A binder for this site on a bacterial YgiT-type zinc finger domain-containing protein faced two kinds of chemistry. An exposed strand offered backbone hydrogen bonds among nonpolar side chains, while the neighbouring cysteine-rich loops presented an irregular surface of aromatic, polar and charged groups.

Target sequence: MNNQRKDLCSFCGGDGFEERRVDYLYSHDGSYLLVPNTPMEVCLACGMVYYDAAVLKEIERRFFAIQGHLEEPDEYLNVPTVAYA

Starting minibinder, 66 residues: NPPHAVELPNGKYMIPSESITPKILIEALKYQIEILKTSKDPDEIEDAIDIIKMIIELLEEFARQN

A model of the two together, with the target as the first chain:
């Protein structure tokens, strides 16, 4: 019977959220996977960010499958780099 | 595995943003204390403890930047 908090921010108790889509960058051991349009929510009261755990776990699964050459990404991007000297 | 992330039983990851301030952390602690005082749900209590640990880590980071 204590489920009145179900729709509230778990961090601060606020009741307003904004859905957003972001470019999520997963990084592990110097390798990256860019995932455009990743859904997330922001608590409007405190700024806490929430992702569906299934979404982030799928991104991680996909990253390791690509690194292991079991799956192919949609594309590869060339990213220029500079060293700070 | 983002830093300071808490996985909640409702299937969400909670991830602090750069907009979180010590004032926001104080108010969040008050909210977690109220949960601990009133909840009879062990999962809610465990989540509150995990969130309090995240708040402590964020406060430790603020203290190091001084």
């Amino acid at each position: 019977m204590n489920n009145q908090r179900k729709d509230l921010c778990s961090f601060c108790g606020g009741d307003g959220f904004e859905e957003r889509r972001v470019d999520y960058l997963y990084s592990h051991d110097g390798s990256y996977l860019l995932v455009p349009n990743t859904p997330m929510e922001v608590c409007l009261a405190c700024g806490m960010v929430y992702y569906d755990a299934a979404v982030l776990k799928e991104i991680e699964r996909r990253f390791f499958a690509i690194q292991g050459h079991l799956e192919e990404p949609d594309e590869y991007l060339n990213v220029p780099t500079v060293a700070y000297a | 595995n983002p830093p300071h992330a808490v996985e909640l039983p409702n299937g969400k990851y909670m991830i602090p943003s750069e907009s979180i301030t010590p004032k926001i952390l104080i108010e969040a602690l008050k909210y977690q204390i109220e949960i601990l005082k009133t909840s009879k749900d062990p999962d809610e209590i465990e989540d509150a403890i995990d969130i309090i640990k995240m708040i402590i880590e964020l406060l430790e980071e603020f203290a190091r930047q001084n």

All structures and effects described here were predicted by computation, and none was tested in an experiment. Each step edited the binder and was compared with the reference, the best design up to that point. Edits were carried forward only when the variant became the new reference.

## Step 1: Gly11→Leu + Leu25→Ala

Gly11, in the binder's second strand, made a backbone hydrogen bond with target Ala53, and Leu25, in its first helix, lay against target Phe11. The pair was predicted to strengthen binding and gave the new reference. Leu11 kept the hydrogen bond. Ala25 hardly reached target Phe11, but binder Ile20 now met that ring, and binder Ser19 hydrogen-bonded to the backbone of target Cys46. The binder's loop may have settled closer, though neither edit could be credited alone.

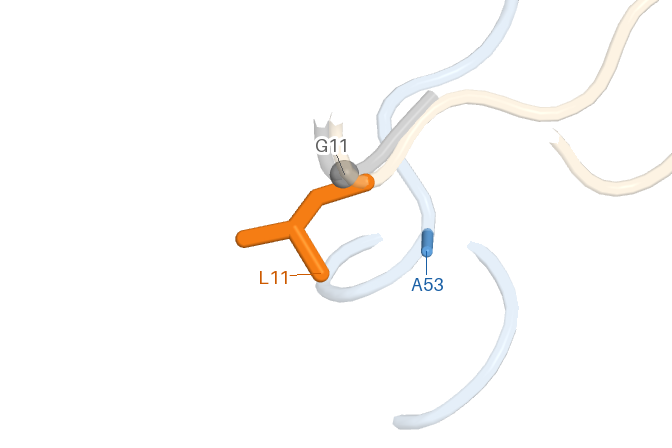
Gly11→Leu beside target Ala53, with the old side chain in gray, the new one in orange and target residues in blue. Here and below, any dashes link polar atoms that lie close in one sampled model; the text counts only contacts that most of the models share.

## Step 2: Tyr13→Val + Ile15→Val

In the second strand, Tyr13 paired its backbone with target Tyr51 and touched target Ala53 and Leu56. Ile15 paired with target Val49 and rested on target Tyr51. The modelled interaction got stronger, and both valines joined the reference. The contact partners were unchanged, so the gain may have come from valine's preference for an extended strand.

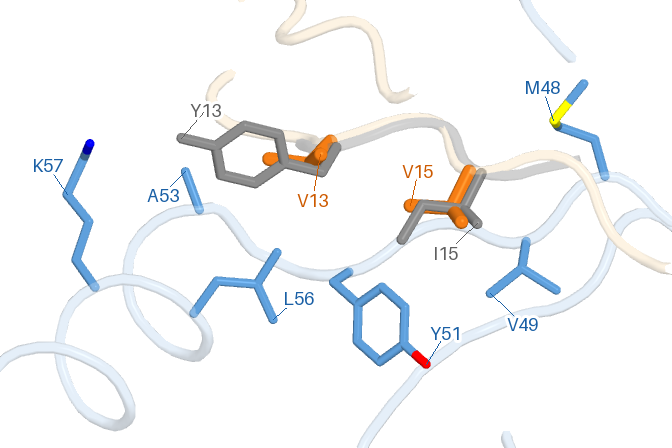
Tyr13→Val + Ile15→Val near target Val49, Tyr51, Ala53 and Leu56.

## Step 3: Tyr31→Val + Ile51→Gln

Tyr31, in the first helix, covered target Phe11, Cys12 and Gly13, while Ile51, in the second, met target Ser10 and Phe11. Predicted binding became far weaker, and the binder could no longer be placed reliably. Shrinking one side chain and making the other polar probably undermined the nonpolar enclosure around target Phe11.

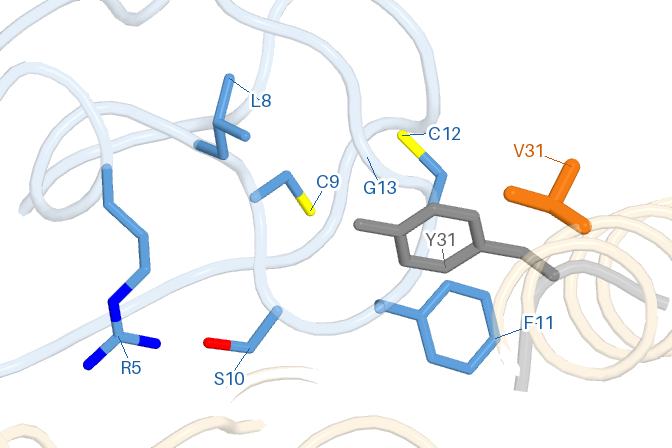
Tyr31→Val by the target loop containing Ser10, Phe11, Cys12 and Gly13.

## Step 4: Gln32→Ser + Ile35→Glu

From the first helix, Gln32 hydrogen-bonded to the backbone of target Ser10 and Phe11, and Ile35 leaned on target Arg5. Together the edits were predicted to weaken binding. Neither replacement held a lasting contact, and binder Glu44 lost its salt bridge to target Arg5, although binder Met54 reached target Met48. Serine was probably too short to replace glutamine, and glutamate's charge brought no steady pairing with the arginine.

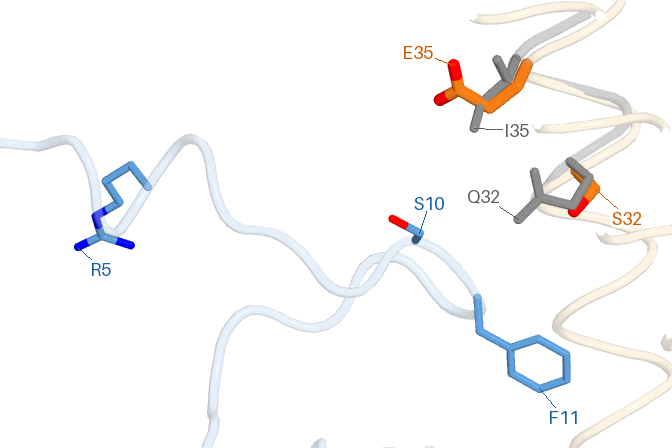
Gln32→Ser + Ile35→Glu with target Arg5, Ser10 and Phe11.

## Step 5: Glu7→Ala

Glu7, in the first strand, only grazed target Ala53 and Lys57 in the reference. Trimming it left predicted binding about the same. Ala7 had no stable partner, while binder Thr38 gained a hydrogen bond to target Arg5. The glutamate had apparently contributed little.

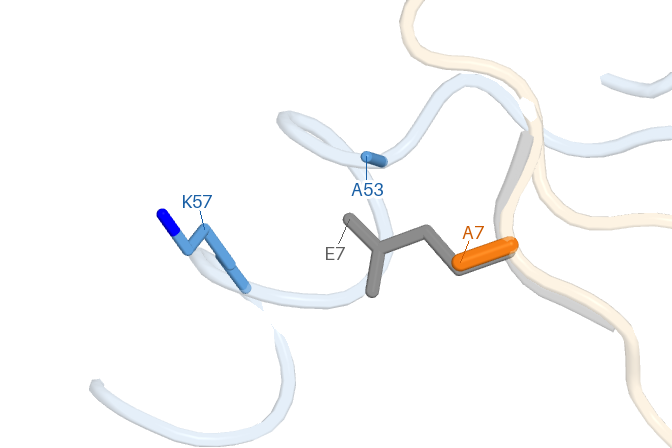
Glu7→Ala near target Ala53 and Lys57.

## Step 6: Lys12→Arg + Ile24→Leu

Lys12, in the second strand, formed salt bridges with target Glu41 and Asp52, and Ile24, in the first helix, touched target Cys46. The modelled interaction got weaker. Leu24 preserved its contact, whereas Arg12 kept only the bridge to target Glu41 and lay against target Tyr50. Lysine's compact charged tip may have fitted better between the two acids, though the leucine could have contributed to the loss.

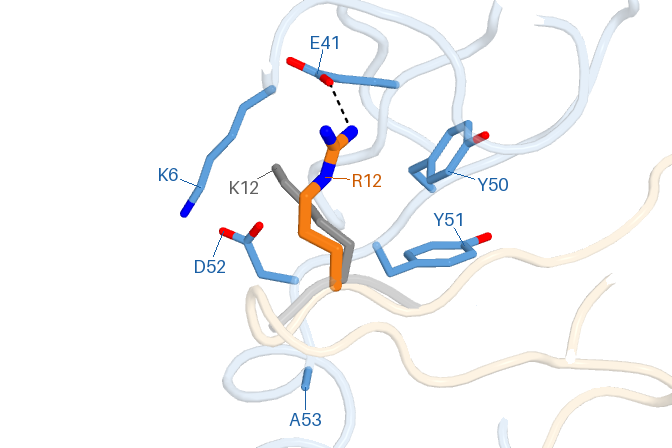
Lys12→Arg among target Glu41, Tyr50 and Asp52.

## Step 7: Gln32→Phe

Gln32 linked the first helix to the backbone of target Ser10 and Phe11. This single edit was predicted to weaken binding greatly, leaving no trustworthy bound arrangement. Phenylalanine cannot supply an amide's hydrogen bonds, and its ring may also have crowded the loop. With step 4, this suggested a need for both reach and polarity.

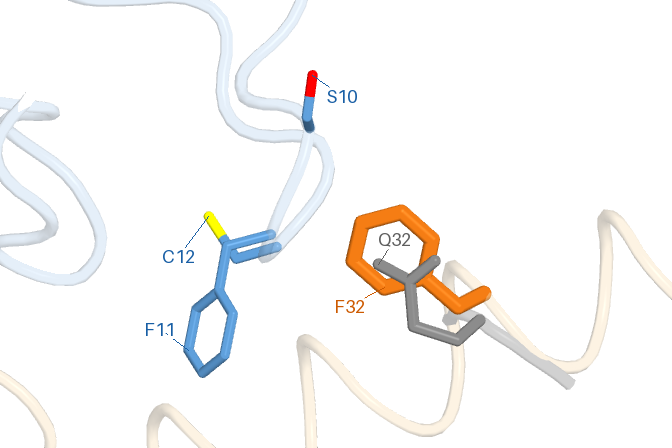
Gln32→Phe laid onto the earlier design's pose, beside target Ser10, Phe11 and Cys12.

## Step 8: Asn1→Gln + Ile20→Val

The terminal Asn1 brushed target Tyr26, and the loop residue Ile20 contacted target Phe11, Cys46 and Met48. The modelled interaction was essentially unchanged. Gln1 settled against target Tyr26, Val20 retained only target Phe11, and binder Ser19 lost its hydrogen bond. These changes may have been minor or offset one another.

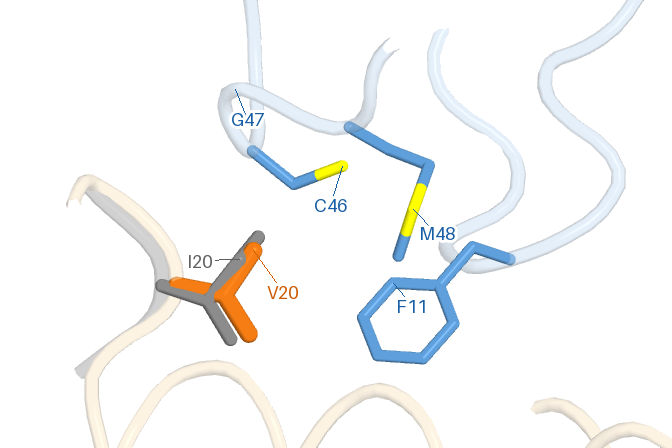
Ile20→Val with target Phe11, Cys46 and Met48.

## Step 9: Pro9→Arg

Pro9 sat in the loop between the binder's strands, with no persistent target contact. Arginine there was predicted to strengthen binding, and this variant became the reference. Arg9 also lacked a steady partner, and binder Ile24 lost contact with target Cys46, so the contacts did not explain the gain.

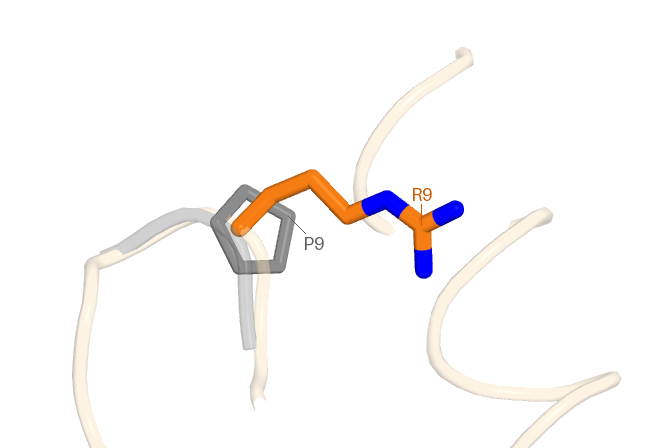
Pro9→Arg, with no target residue close enough to be drawn.

## Step 10: Met14→Ile + Ile20→Val

Met14 stretched from the second strand to target Ser10, Phe11, Met48 and Tyr50, while Ile20 touched target Phe11, Cys46 and Met48. Predicted binding hardly moved. Ile14 kept target Met48 and Tyr50, and Val20 kept target Phe11. Binder Ser19 lost its hydrogen bond, and binder Lys12 its bridge to target Glu41. New packing by binder Lys12, Ile24 and Met54 may have compensated.

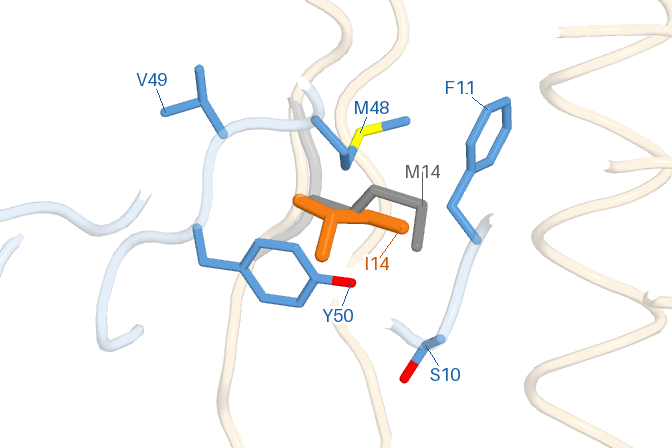
Met14→Ile among target Ser10, Phe11, Met48 and Tyr50.

## Step 11: Val13→Tyr

Val13 paired with the backbone of target Tyr51 and touched target Ala53 and Leu56. Restoring tyrosine made the modelled interaction weaker, although the partners stayed the same. This isolated a preference for valine, perhaps because its compact, branched side chain suited the strand and the available space.

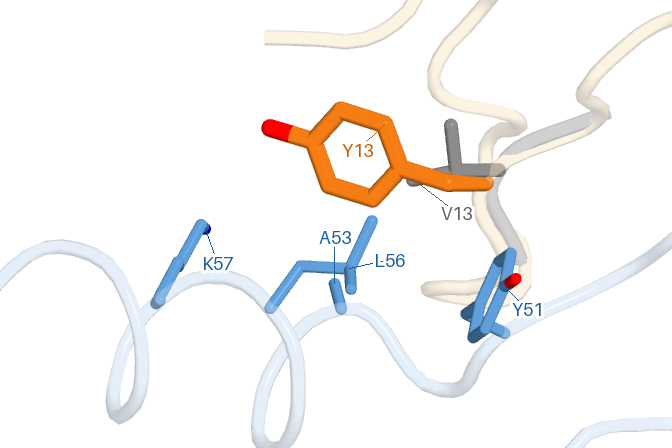
Val13→Tyr beside target Tyr51, Ala53 and Leu56.

## Step 12: Val13→Ala + Glu44→Asp

Val13 rested on target Ala53 and Leu56, and Glu44, in the second helix, lay along target Arg5 and formed a salt bridge with it. Shortening both was predicted to weaken binding. Ala13 retained only its backbone hydrogen bond, and neither Asp44 nor binder Ile35 held on to the arginine. Both replacements probably lacked reach, even though aspartate preserved the charge.

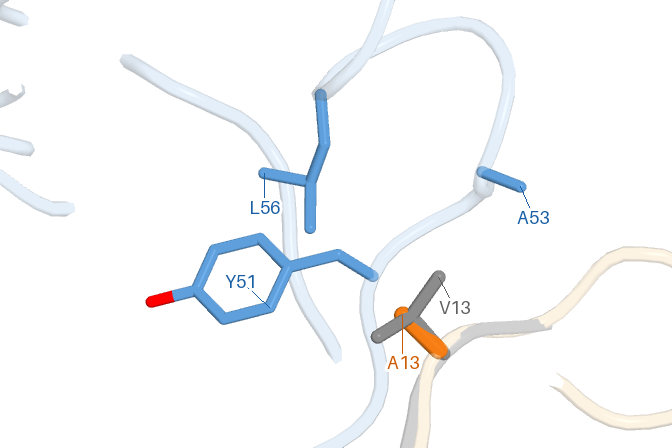
Val13→Ala beside target Tyr51, Ala53 and Leu56.

## Step 13: Ala25→Ser

Ala25 made only glancing contact with target Phe11. Adding a hydroxyl had no clear effect on predicted binding. Ser25 remained at the ring's margin, where a small polar group seemed to be tolerated.

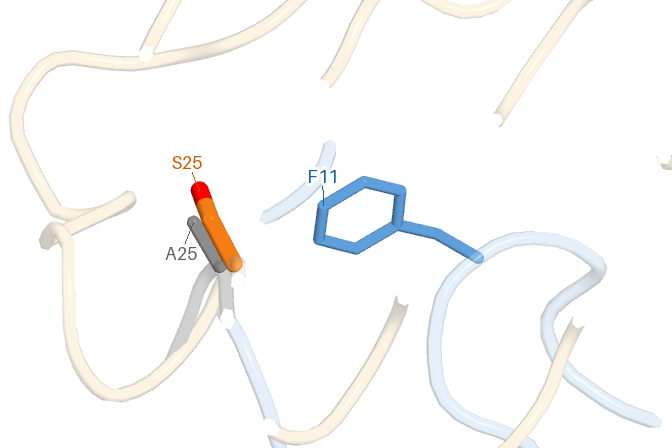
Ala25→Ser near target Phe11.

## Step 14: Val15→Ile + Lys53→Glu

Val15 paired with target Val49 and touched target Tyr51, whereas Lys53, in the second helix, had no regular target partner. The modelled interaction held level. Ile15 reproduced valine's contacts, and Glu53 stayed unengaged. With step 11, this pointed to binder position 13 as the likelier source of the gain in step 2.

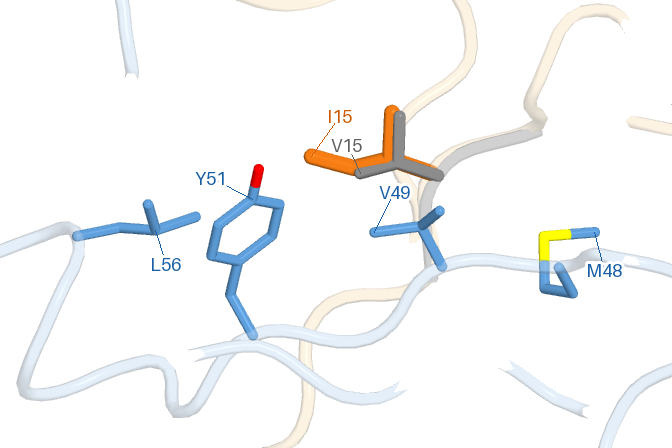
Val15→Ile with target Val49, Tyr51 and Leu56.

## Step 15: Asn1→Ser + Val15→Trp

Asn1 skimmed target Tyr26, and Val15's side chain met target Tyr51. Binding was predicted to stay much the same. Trp15 kept the backbone pairing and spread across target Tyr24, Val49, Tyr51 and Leu56. Ser1 made no lasting contact, and binder Ile20 lost target Cys46. The larger ring appeared to fit without bringing a net benefit.

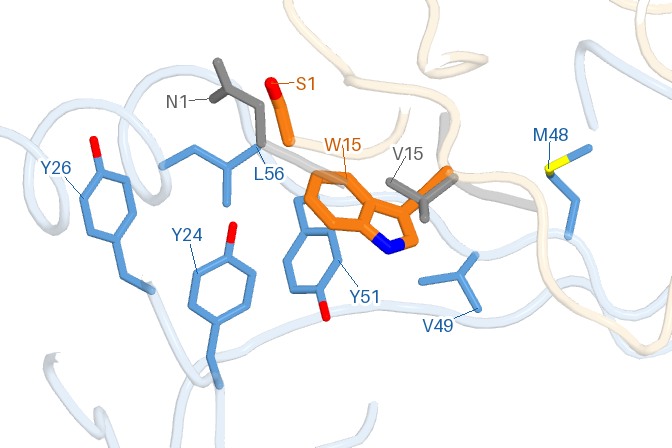
Asn1→Ser + Val15→Trp with target Tyr24, Tyr26, Val49, Tyr51 and Leu56.

## Step 16: Val15→Tyr + Ile51→His

Val15 lay on target Tyr51, and binder Ile51 on target Ser10 and Phe11. The modelled interaction got much weaker. Tyr15 kept valine's contacts and added target Leu56. His51 touched target Ser10 and hydrogen-bonded to its backbone but left target Phe11, amid other shifts in packing. Since tryptophan had been tolerated at position 15, the polar histidine was the likelier cause.

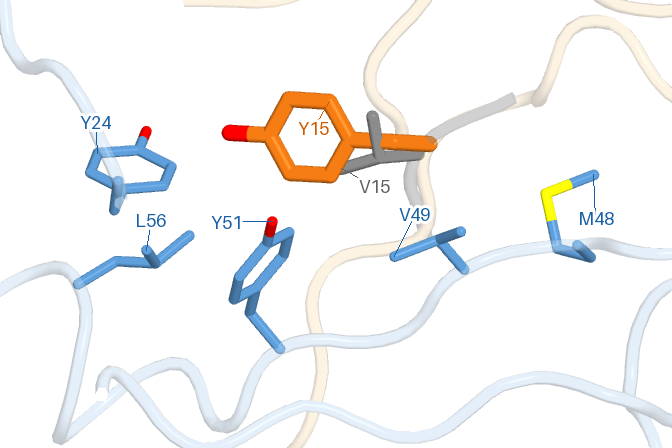
Val15→Tyr near target Tyr24, Val49, Tyr51 and Leu56.

## Step 17: Lys12→Gly + Glu44→Gln

Lys12 bridged target Glu41 and Asp52, and Glu44 paired with target Arg5. Removing both charges was predicted to weaken binding sharply. Those salt bridges vanished, though Gln44 still touched the arginine and binder Asp47 formed a new bridge to it. Binder Leu11 lost its backbone bond to target Ala53 and met the arginine, which binder Ile35 released. Beyond the lost charges, flexible glycine may have loosened the strand.

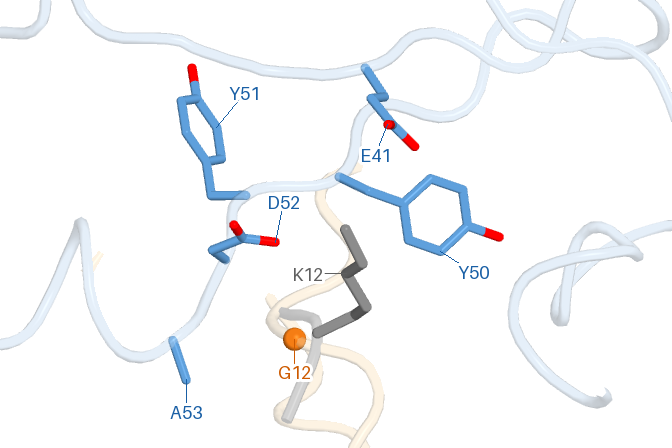
Lys12→Gly with target Glu41, Tyr51, Asp52 and Ala53.

## The best design and what the target favored

The best design came from step 9 and carried Pro9→Arg + Gly11→Leu + Tyr13→Val + Ile15→Val + Leu25→Ala. Its predicted binding was far stronger than the starting design's, and its interface was modelled with confidence.

Final sequence: NPPHAVELRNLKVMVPSESITPKIAIEALKYQIEILKTSKDPDEIEDAIDIIKMIIELLEEFARQN

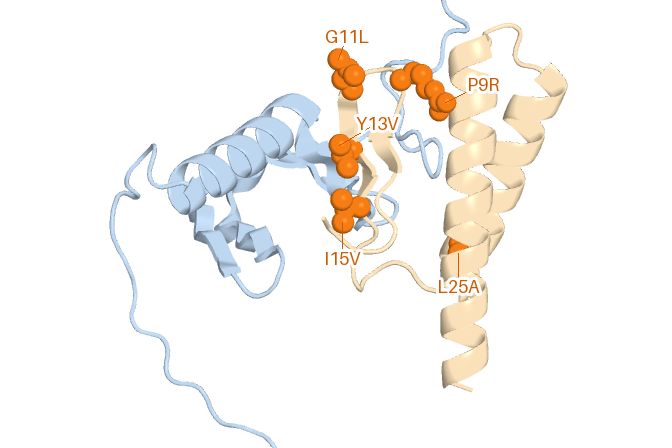
The final complex, with the target in pale blue, the binder in pale orange and side chains that differ from the start as orange spheres.

The predictions favored a binder strand whose positions 11, 13 and 15 paired with the backbone of target Ala53, Tyr51 and Val49. Valine suited position 13, and lysine at 12 reached both target Glu41 and Asp52, while position 15 accepted nonpolar side chains of varied size. Arginine was preferred to proline at 9, for no evident reason.

At the target's loops, the favored binder surrounded target Phe11 with largely nonpolar side chains, including its own Tyr31 and Ile51. Binder Gln32 hydrogen-bonded to the loop backbone, and binder Ile35 and Glu44 held target Arg5. Single edits argued against tyrosine at binder position 13 and phenylalanine at 32. Paired edits warned, less conclusively, against polar residues at 51, replacing Lys12 or Ile35, and shortening positions 13, 31, 32 or 44.